Target, a phage protein from Bradyrhizobium: MPFSVRGYYADRPQMVTKETARRAFAKAVEWHVVERFTDVTVSDGKKSYSIDEFSLAMAHQEIANTVEAAAELGPKGEGEMKFNSTTRAT

Starting binder, a nanobody: EVQLVESGGGQVETGGSLRLSCQASGSVSSILMMAWFRQRPGKEREFVATIIIAAGITTYGSSVKGRFTISRDNAKSTVYLQMNSLKPEDTAVYYCYANTEDSSSWGQGTQVTVSS

The two are predicted to dock like this:
């Protein structure tokens, strides 16, 4: 699922699509830190995240990937969205 | 590739403090975020804290918020985890994590033991 990075540059909305969470995150950080965009968000098509929310979602996804790789059935990870950091881990 | 080395683990009494360090090497300018995870006995690895390296933005797991602080020293390519008010349930192996836009890396882990 592609990721959308959105923000405002000089009050004009901009959007780019990235194929991976890490690449979307890299663009969002670049926009926020280097390019001085405002209101930078990343969307996975289901939810929009601020940069800090997305970093947390990515961290939780790394845990879920580890669990899925270890599980024979992998079904325990299927109920989690790829970036659903809110419910999960515990 | 990024390589990570943790240090600072050890044994401490309940209520005590420890500071963990994680030094990155290799493609350190490409690092987007670093994080601490932990694995408690008999449990799955769980999130502790993150820091977005370029922005200095931090987030914390609910069980450690208010007690733990992640920080960075970009000149040394190092992040720290200051752990205060330690409890026996904080006993775990603590792992450093880092990513770039194309990879992720884990450290070897450092043991923290909090005694009653």
């Amino acid at each position: 699922m592609p990721f959308s990075v959105r923000g405002y540059y000089a009050d004009r909305p901009q959007m780019v699509t990235k194929e991976t969470a890490r690449r979307a995150f890299a663009k969002a950080v670049e926009w926020h830190v280097v390019e001085r965009f405002t209101d930078v968000t990343v969307s996975d098509g289901k939810k929009s995240y601020s940069i800090d929310e997305f970093s947390l979602a990515m961290a939780h996804q790394e845990i879920a990937n580890t669990v899925e790789a270890a599980a024979e059935l992998g079904p325990k990870g299927e109920g989690e969205m790829k970036f659903n950091s809110t419910t999960r881990a515990t | 590739e990024v390589q990570l080395v943790e240090s600072g683990g050890g044994q401490v009494e309940t209520g005590g403090s420890l500071r963990l360090s994680c030094q990155a090497s290799g493609s350190v300018s490409s690092i987007l975020m670093m994080a601490w995870f932990r694995q408690r006995p008999g449990k799955e690895r769980e999130f502790v804290a993150t820091i977005i390296i370029a922005a200095g933005i931090t987030t914390y797991g609910s069980s450690v918020k208010g007690r733990f602080t992640i920080s960075r020293d970009n000149a040394k390519s190092t992040v720290y985890l200051q752990m205060n008010s330690l409890k026996p349930e904080d006993t775990a192996v603590y792992y450093c994590y880092a990513n770039t836009e194309d990879s992720s890396s884990w450290g070897q882990g450092t043991q923290v033991t909090v005694s009653s």

The site is helical, with nonpolar target residues such as F25, V29, L56 and I63 alongside charged R22, R23 and E62. Numbering runs sequentially along each chain, not by an antibody scheme. Every change is made to the binder, starting from the parent, the best design so far. All structures and outcomes here are computed predictions about the interface, not measurements.

## Variant 1: A55G and S103G

Does a variant with A55G and S103G at least match the parent?

Prediction: No, it falls far short. In the parent, A55 in CDR2 grazes target H32 and V33, and S103 in CDR3 grazes target R22. The variant cannot be placed reliably on the target. Glycines may loosen the loops, but neither change is tested alone.

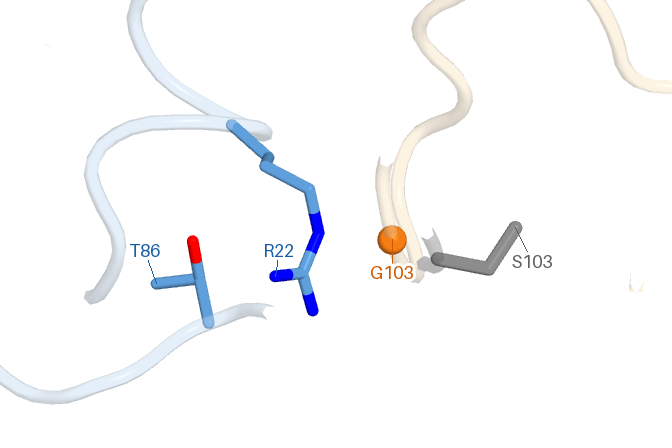
S103G near target R22 and T86, with the old side chain gray, the new residue orange and target residues blue. Only one of the repeated predictions is pictured each time, with dashes for its possible hydrogen bonds; the text counts only contacts that most of the models share.

## Variant 2: T59F

Does T59F improve or worsen binding?

Prediction: It worsens it greatly. T59 in CDR2 lightly brushes target D52, S55 and L56. With phenylalanine, no dependable complex emerges, perhaps because the ring lacks room.

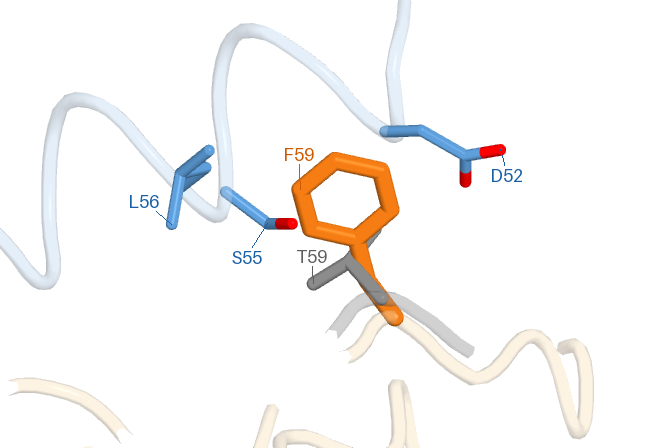
T59F beside target D52, S55 and L56.

## Variant 3: I52V

Would I52V be worth keeping?

Prediction: Yes, modelled binding improves. I52 in CDR2 rests against target F25, V29, I51 and S55, while valine keeps only F25 and V29. Binder I57 now reaches target I51, and binder E101 gains a backbone hydrogen bond to target R22. The smaller side chain may let the loop settle better. This variant becomes the parent.

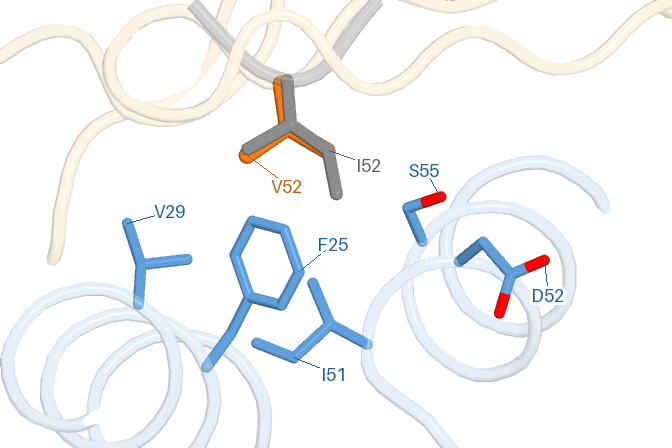
I52V among target F25, V29, I51 and S55.

## Variant 4: N99V

Is the N99V variant worth pursuing?

Prediction: No, it is expected to bind worse. Both side chains at this CDR3 position lie against target R22. Contacts are even added elsewhere, including a salt bridge from binder E101 to target R23, so they do not explain the decline.

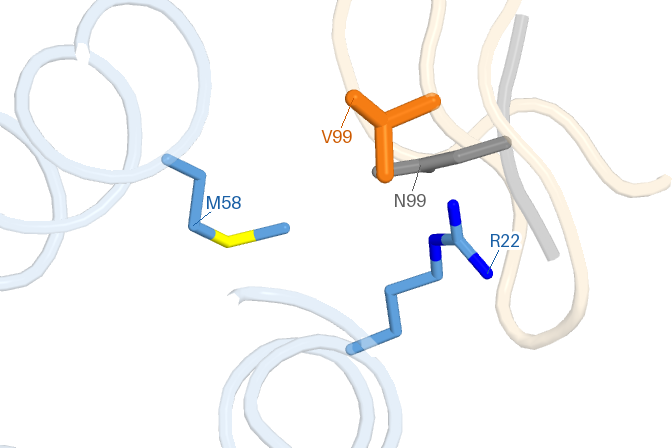
N99V beside target R22 and M58.

## Variant 5: T59Y and N99Y

What is the effect of T59Y with N99Y?

Prediction: Strongly negative. The parent's T59 meets target D52 and its N99 meets target R22, but the variant has no trustworthy placement. This echoes T59F, although either tyrosine could contribute.

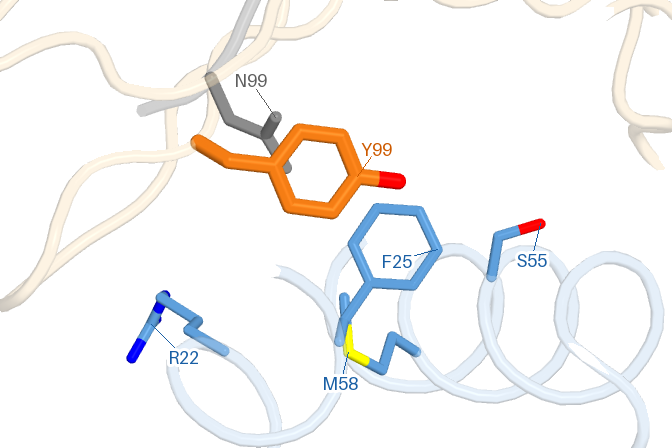
N99Y among target R22, F25, S55 and M58.

## Variant 6: T50N and N99L

Does T50N with N99L clear the bar set by the parent?

Prediction: No, it falls short. In CDR2, T50 only skims target S55 and A59, whereas asparagine hydrogen-bonds to S55. Leucine at binder 99 keeps target R22 and adds M58. However, hydrogen bonds from binder Y97 to target E62 and binder E101 to target R22 disappear, possibly outweighing the gains.

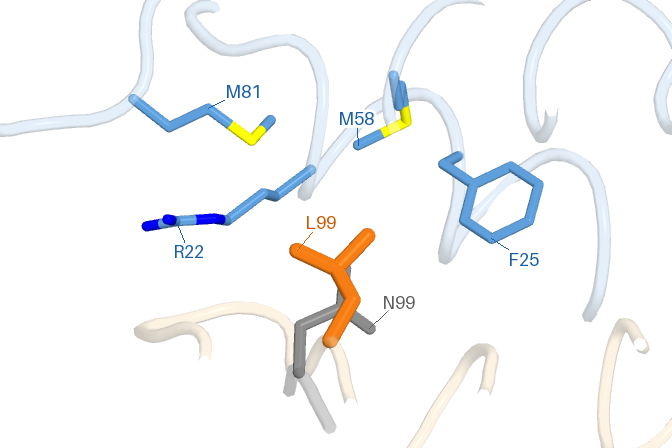
N99L near target R22, F25 and M58.

## Variant 7: N99M

Does N99M help or hurt binding?

Prediction: It helps. Methionine keeps asparagine's contact with target R22 and extends to M58. Binder E101 trades its earlier contacts with target R22 and R23 for a salt bridge to R23, while binder S103 and S104 gain hydrogen bonds to R22. A flexible, unbranched nonpolar chain seems to suit this spot. N99M joins I52V in the parent.

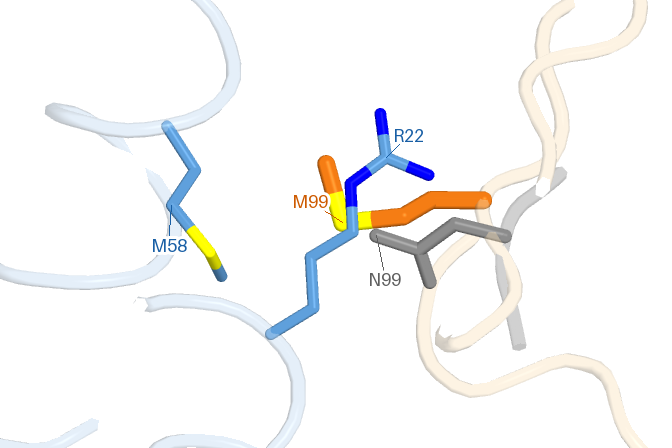
N99M beside target R22 and M58.

## Variant 8: S104G

If S104G were adopted, would it be worth keeping?

Prediction: Not especially; computed binding barely changes. S104 in CDR3 hydrogen-bonds to target R22 and E62, while glycine merely grazes R22. Those bonds appear dispensable, but the parent stays as it is.

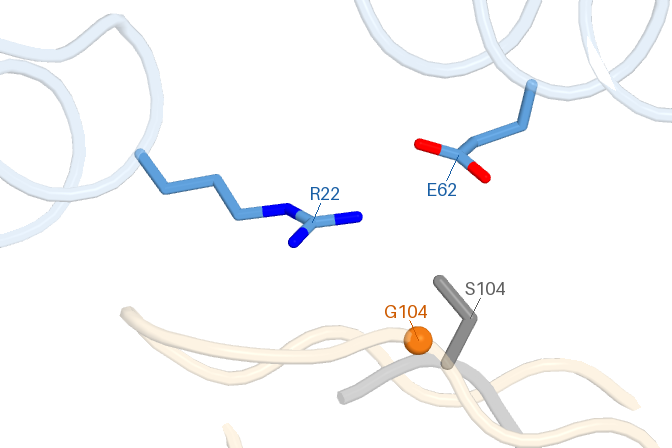
S104G beside target R22 and E62.

## Variant 9: M33F and M99N

Is M33F with M99N worth pursuing?

Prediction: No, modelled binding is far worse. M33 in CDR1 contacts target S55, and phenylalanine adds F25, M58 and A59. Meanwhile, asparagine at binder 99 scarcely reaches target R22 and M58, where methionine sat closely. Undoing N99M probably costs something, and the ring may crowd its neighbours.

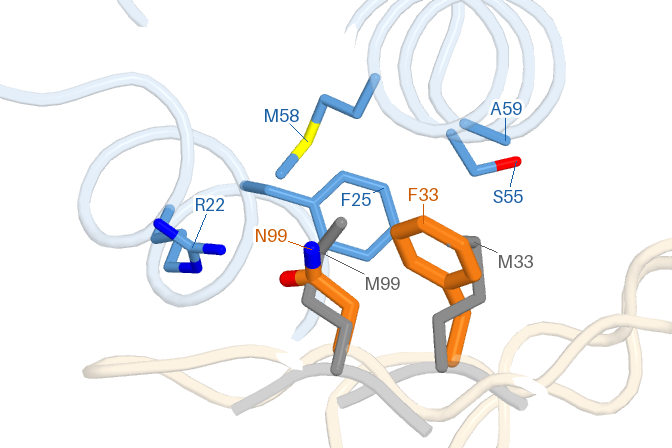
M33F and M99N among target R22, F25, S55, M58 and A59.

## Variant 10: L32D and T100P

What effect do L32D and T100P have together?

Prediction: A strongly negative one. L32 in CDR1 covers target F25 and A26, and T100 in CDR3 makes a backbone hydrogen bond to target R22. The variant finds no reliable bound arrangement. Charge against a nonpolar patch or a backbone constrained by proline could be responsible.

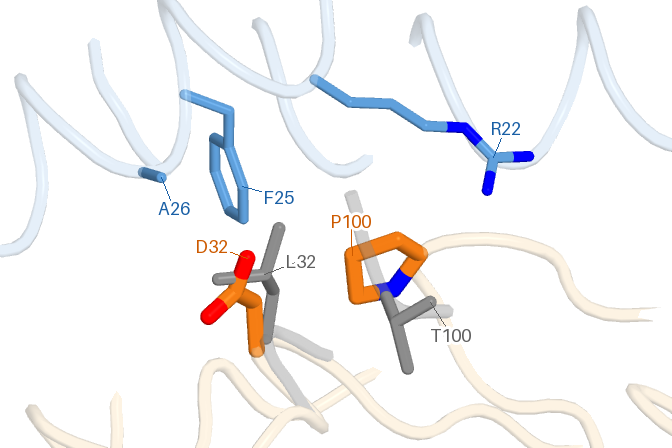
L32D and T100P, overlaid on the parent's pose, near target R22, F25 and A26.

## Variant 11: S104Y

Is the S104Y variant at least as good as the parent?

Prediction: No, it falls short. Serine's hydrogen bonds to target R22 and E62 give way to glancing contacts with R22, E62, T87 and R88. Since glycine loses those bonds harmlessly, tyrosine's bulk is the likelier problem.

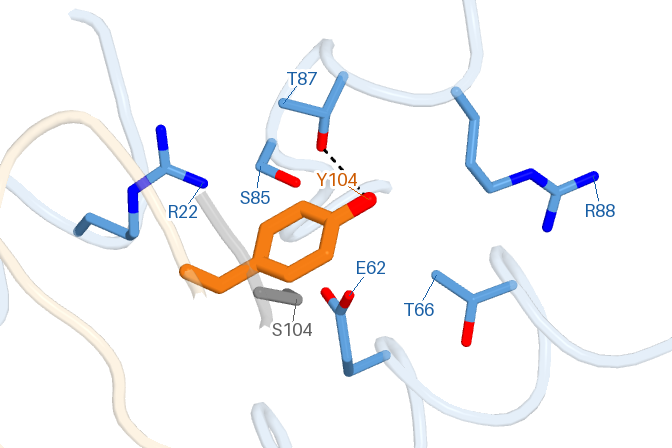
S104Y near target R22, E62, T87 and R88.

## Variant 12: L32R

Does L32R improve or worsen binding?

Prediction: It worsens it sharply. Like leucine, arginine lies on target F25 and A26, but its charge probably suits them poorly. Binder E101 also loses its salt bridge to target R23, and binder S104 its hydrogen bond to target R22.

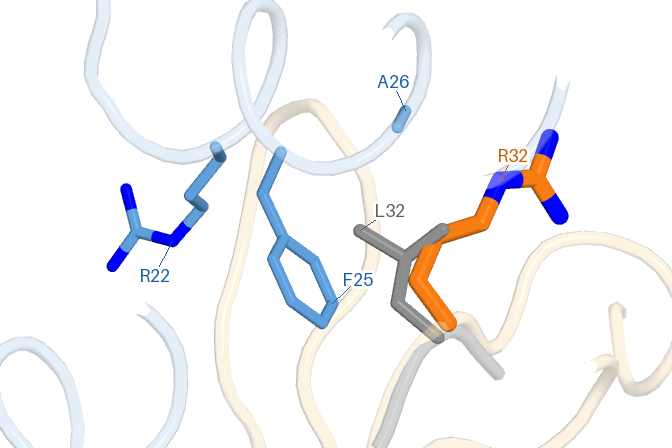
L32R beside target R22, F25 and A26.

## Variant 13: V52A and S104R

Would V52A with S104R be worth adopting?

Prediction: No, expected binding declines steeply. Valine sits against target F25 and V29, while alanine hardly reaches F25. Arginine replaces serine's hydrogen bonds with a salt bridge to target E62, but brings positive charge close to target R22. Lost packing and repulsion may both matter.

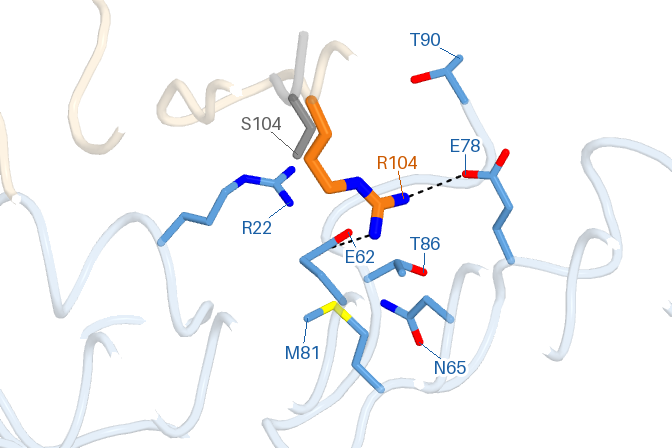
S104R near target R22, E62 and N65.

## Variant 14: L32K

Is L32K worth following up?

Prediction: No, it is modelled to bind far worse. Lysine retains leucine's contacts with target F25 and A26, yet binder E101 again loses its salt bridge to target R23. As with arginine, charge seems unwelcome on this patch.

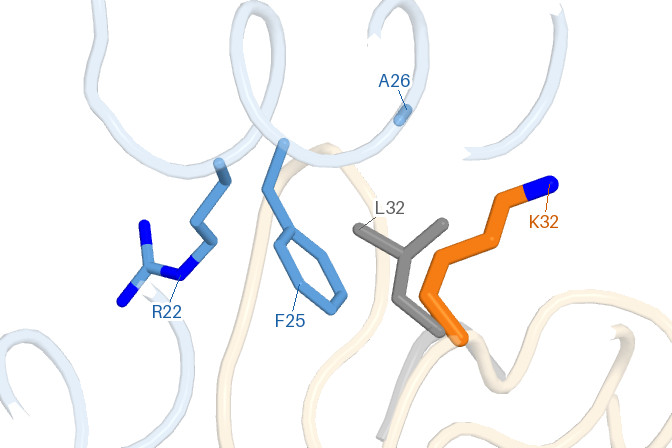
L32K beside target R22, F25 and A26.

## Variant 15: M33P

What is the effect of M33P on binding?

Prediction: Strongly negative. The residue's contact shifts from target S55 to F25 and M58. Binder I31 and L32 gain contacts while binder T59 and E101 lose some, suggesting that proline reshapes CDR1 and disturbs the wider fit.

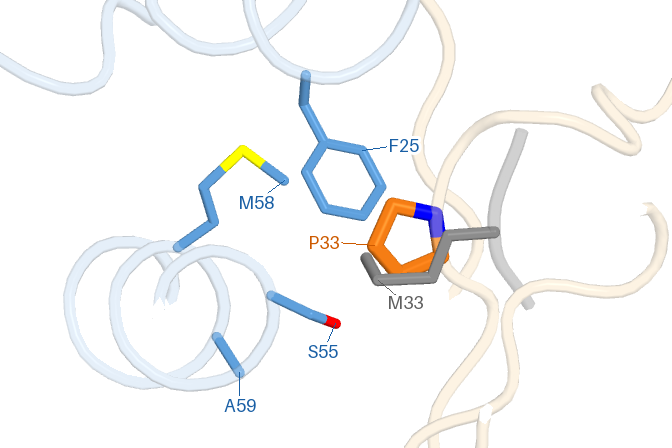
M33P among target F25, S55, M58 and A59.

## Variant 16: M33V

Does the M33V variant measure up to the parent?

Prediction: No, it falls far short. Valine meets target F25 instead of S55, and binder F47, T59 and T100 lose contacts with target A59, D52 and R22, respectively. A short, branched side chain may fill this space poorly.

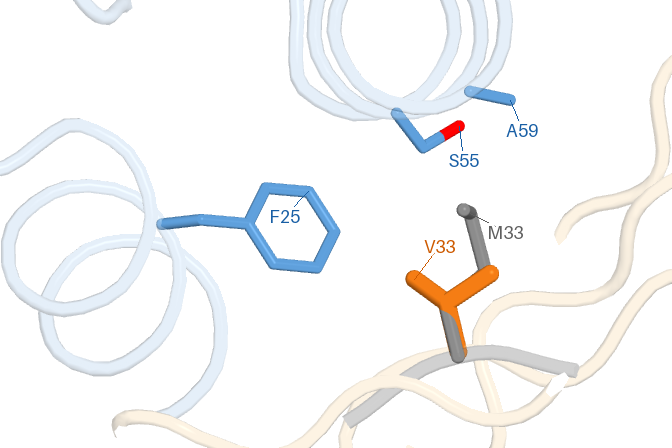
M33V beside target F25, S55 and A59.

## Variant 17: M33R and T100R

Do M33R and T100R together improve or worsen binding?

Prediction: They improve it. Binder R33 keeps methionine's contact with target S55, adds F25 and forms a salt bridge with E62. Binder R100 only brushes target R22, losing threonine's backbone hydrogen bond. Framework residues E44 and R45 also reach target V67 and T66. The salt bridge is a plausible cause, but neither change is tested alone. Both are carried forward.

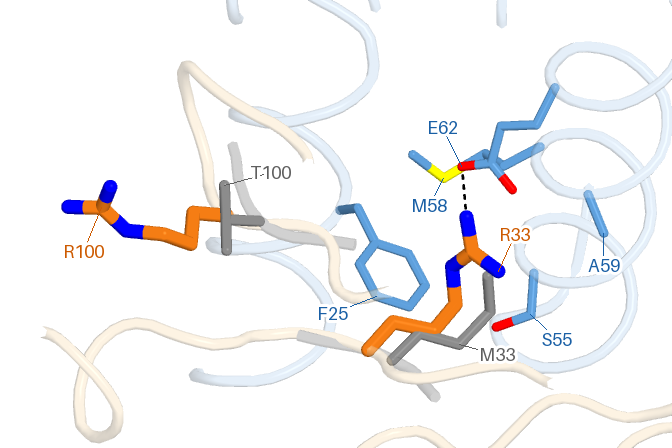
M33R and T100R with target F25, S55, M58, A59 and E62.

## What the target wants

The best design carries M33R, I52V, N99M and T100R. It is predicted to bind far better than the starting nanobody, with a confidently modelled interface.

Final sequence: EVQLVESGGGQVETGGSLRLSCQASGSVSSILRMAWFRQRPGKEREFVATIVIAAGITTYGSSVKGRFTISRDNAKSTVYLQMNSLKPEDTAVYYCYAMREDSSSWGQGTQVTVSS

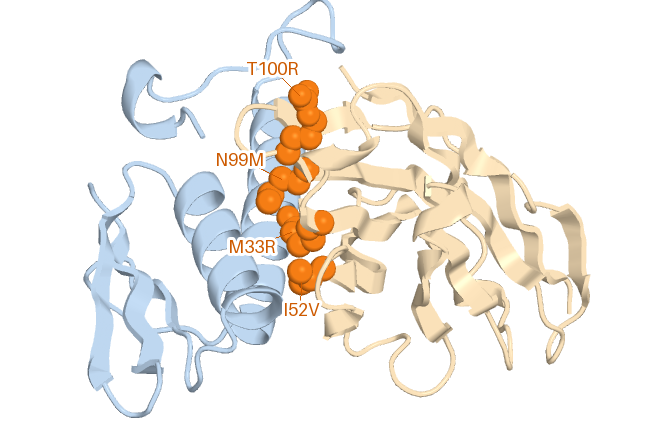
The final complex, with the target pale blue, the binder pale orange and side chains that differ from the start as orange spheres.

The predictions favor nonpolar binder side chains around target F25: leucine at 32, which also covers target A26; valine at 52, against target V29; and methionine at 99, spanning target R22 and M58. At binder 33 they favor a long, flexible chain, with arginine reaching target E62 in the best design, though only tested alongside T100R.

Around this core, binder F37 and F47 cover target L56, A59 and I63, binder Y97 hydrogen-bonds to target E62, and binder E101 pairs with target R23. These positions are never varied, so their preferences remain open.

In the binder, the predictions argue against charge at 32, proline or valine at 33, an aromatic ring at 59, valine at 99 and bulk at 104. They appear to reward side chains of fitting shape and polarity, since added contacts alone often accompany a worse result.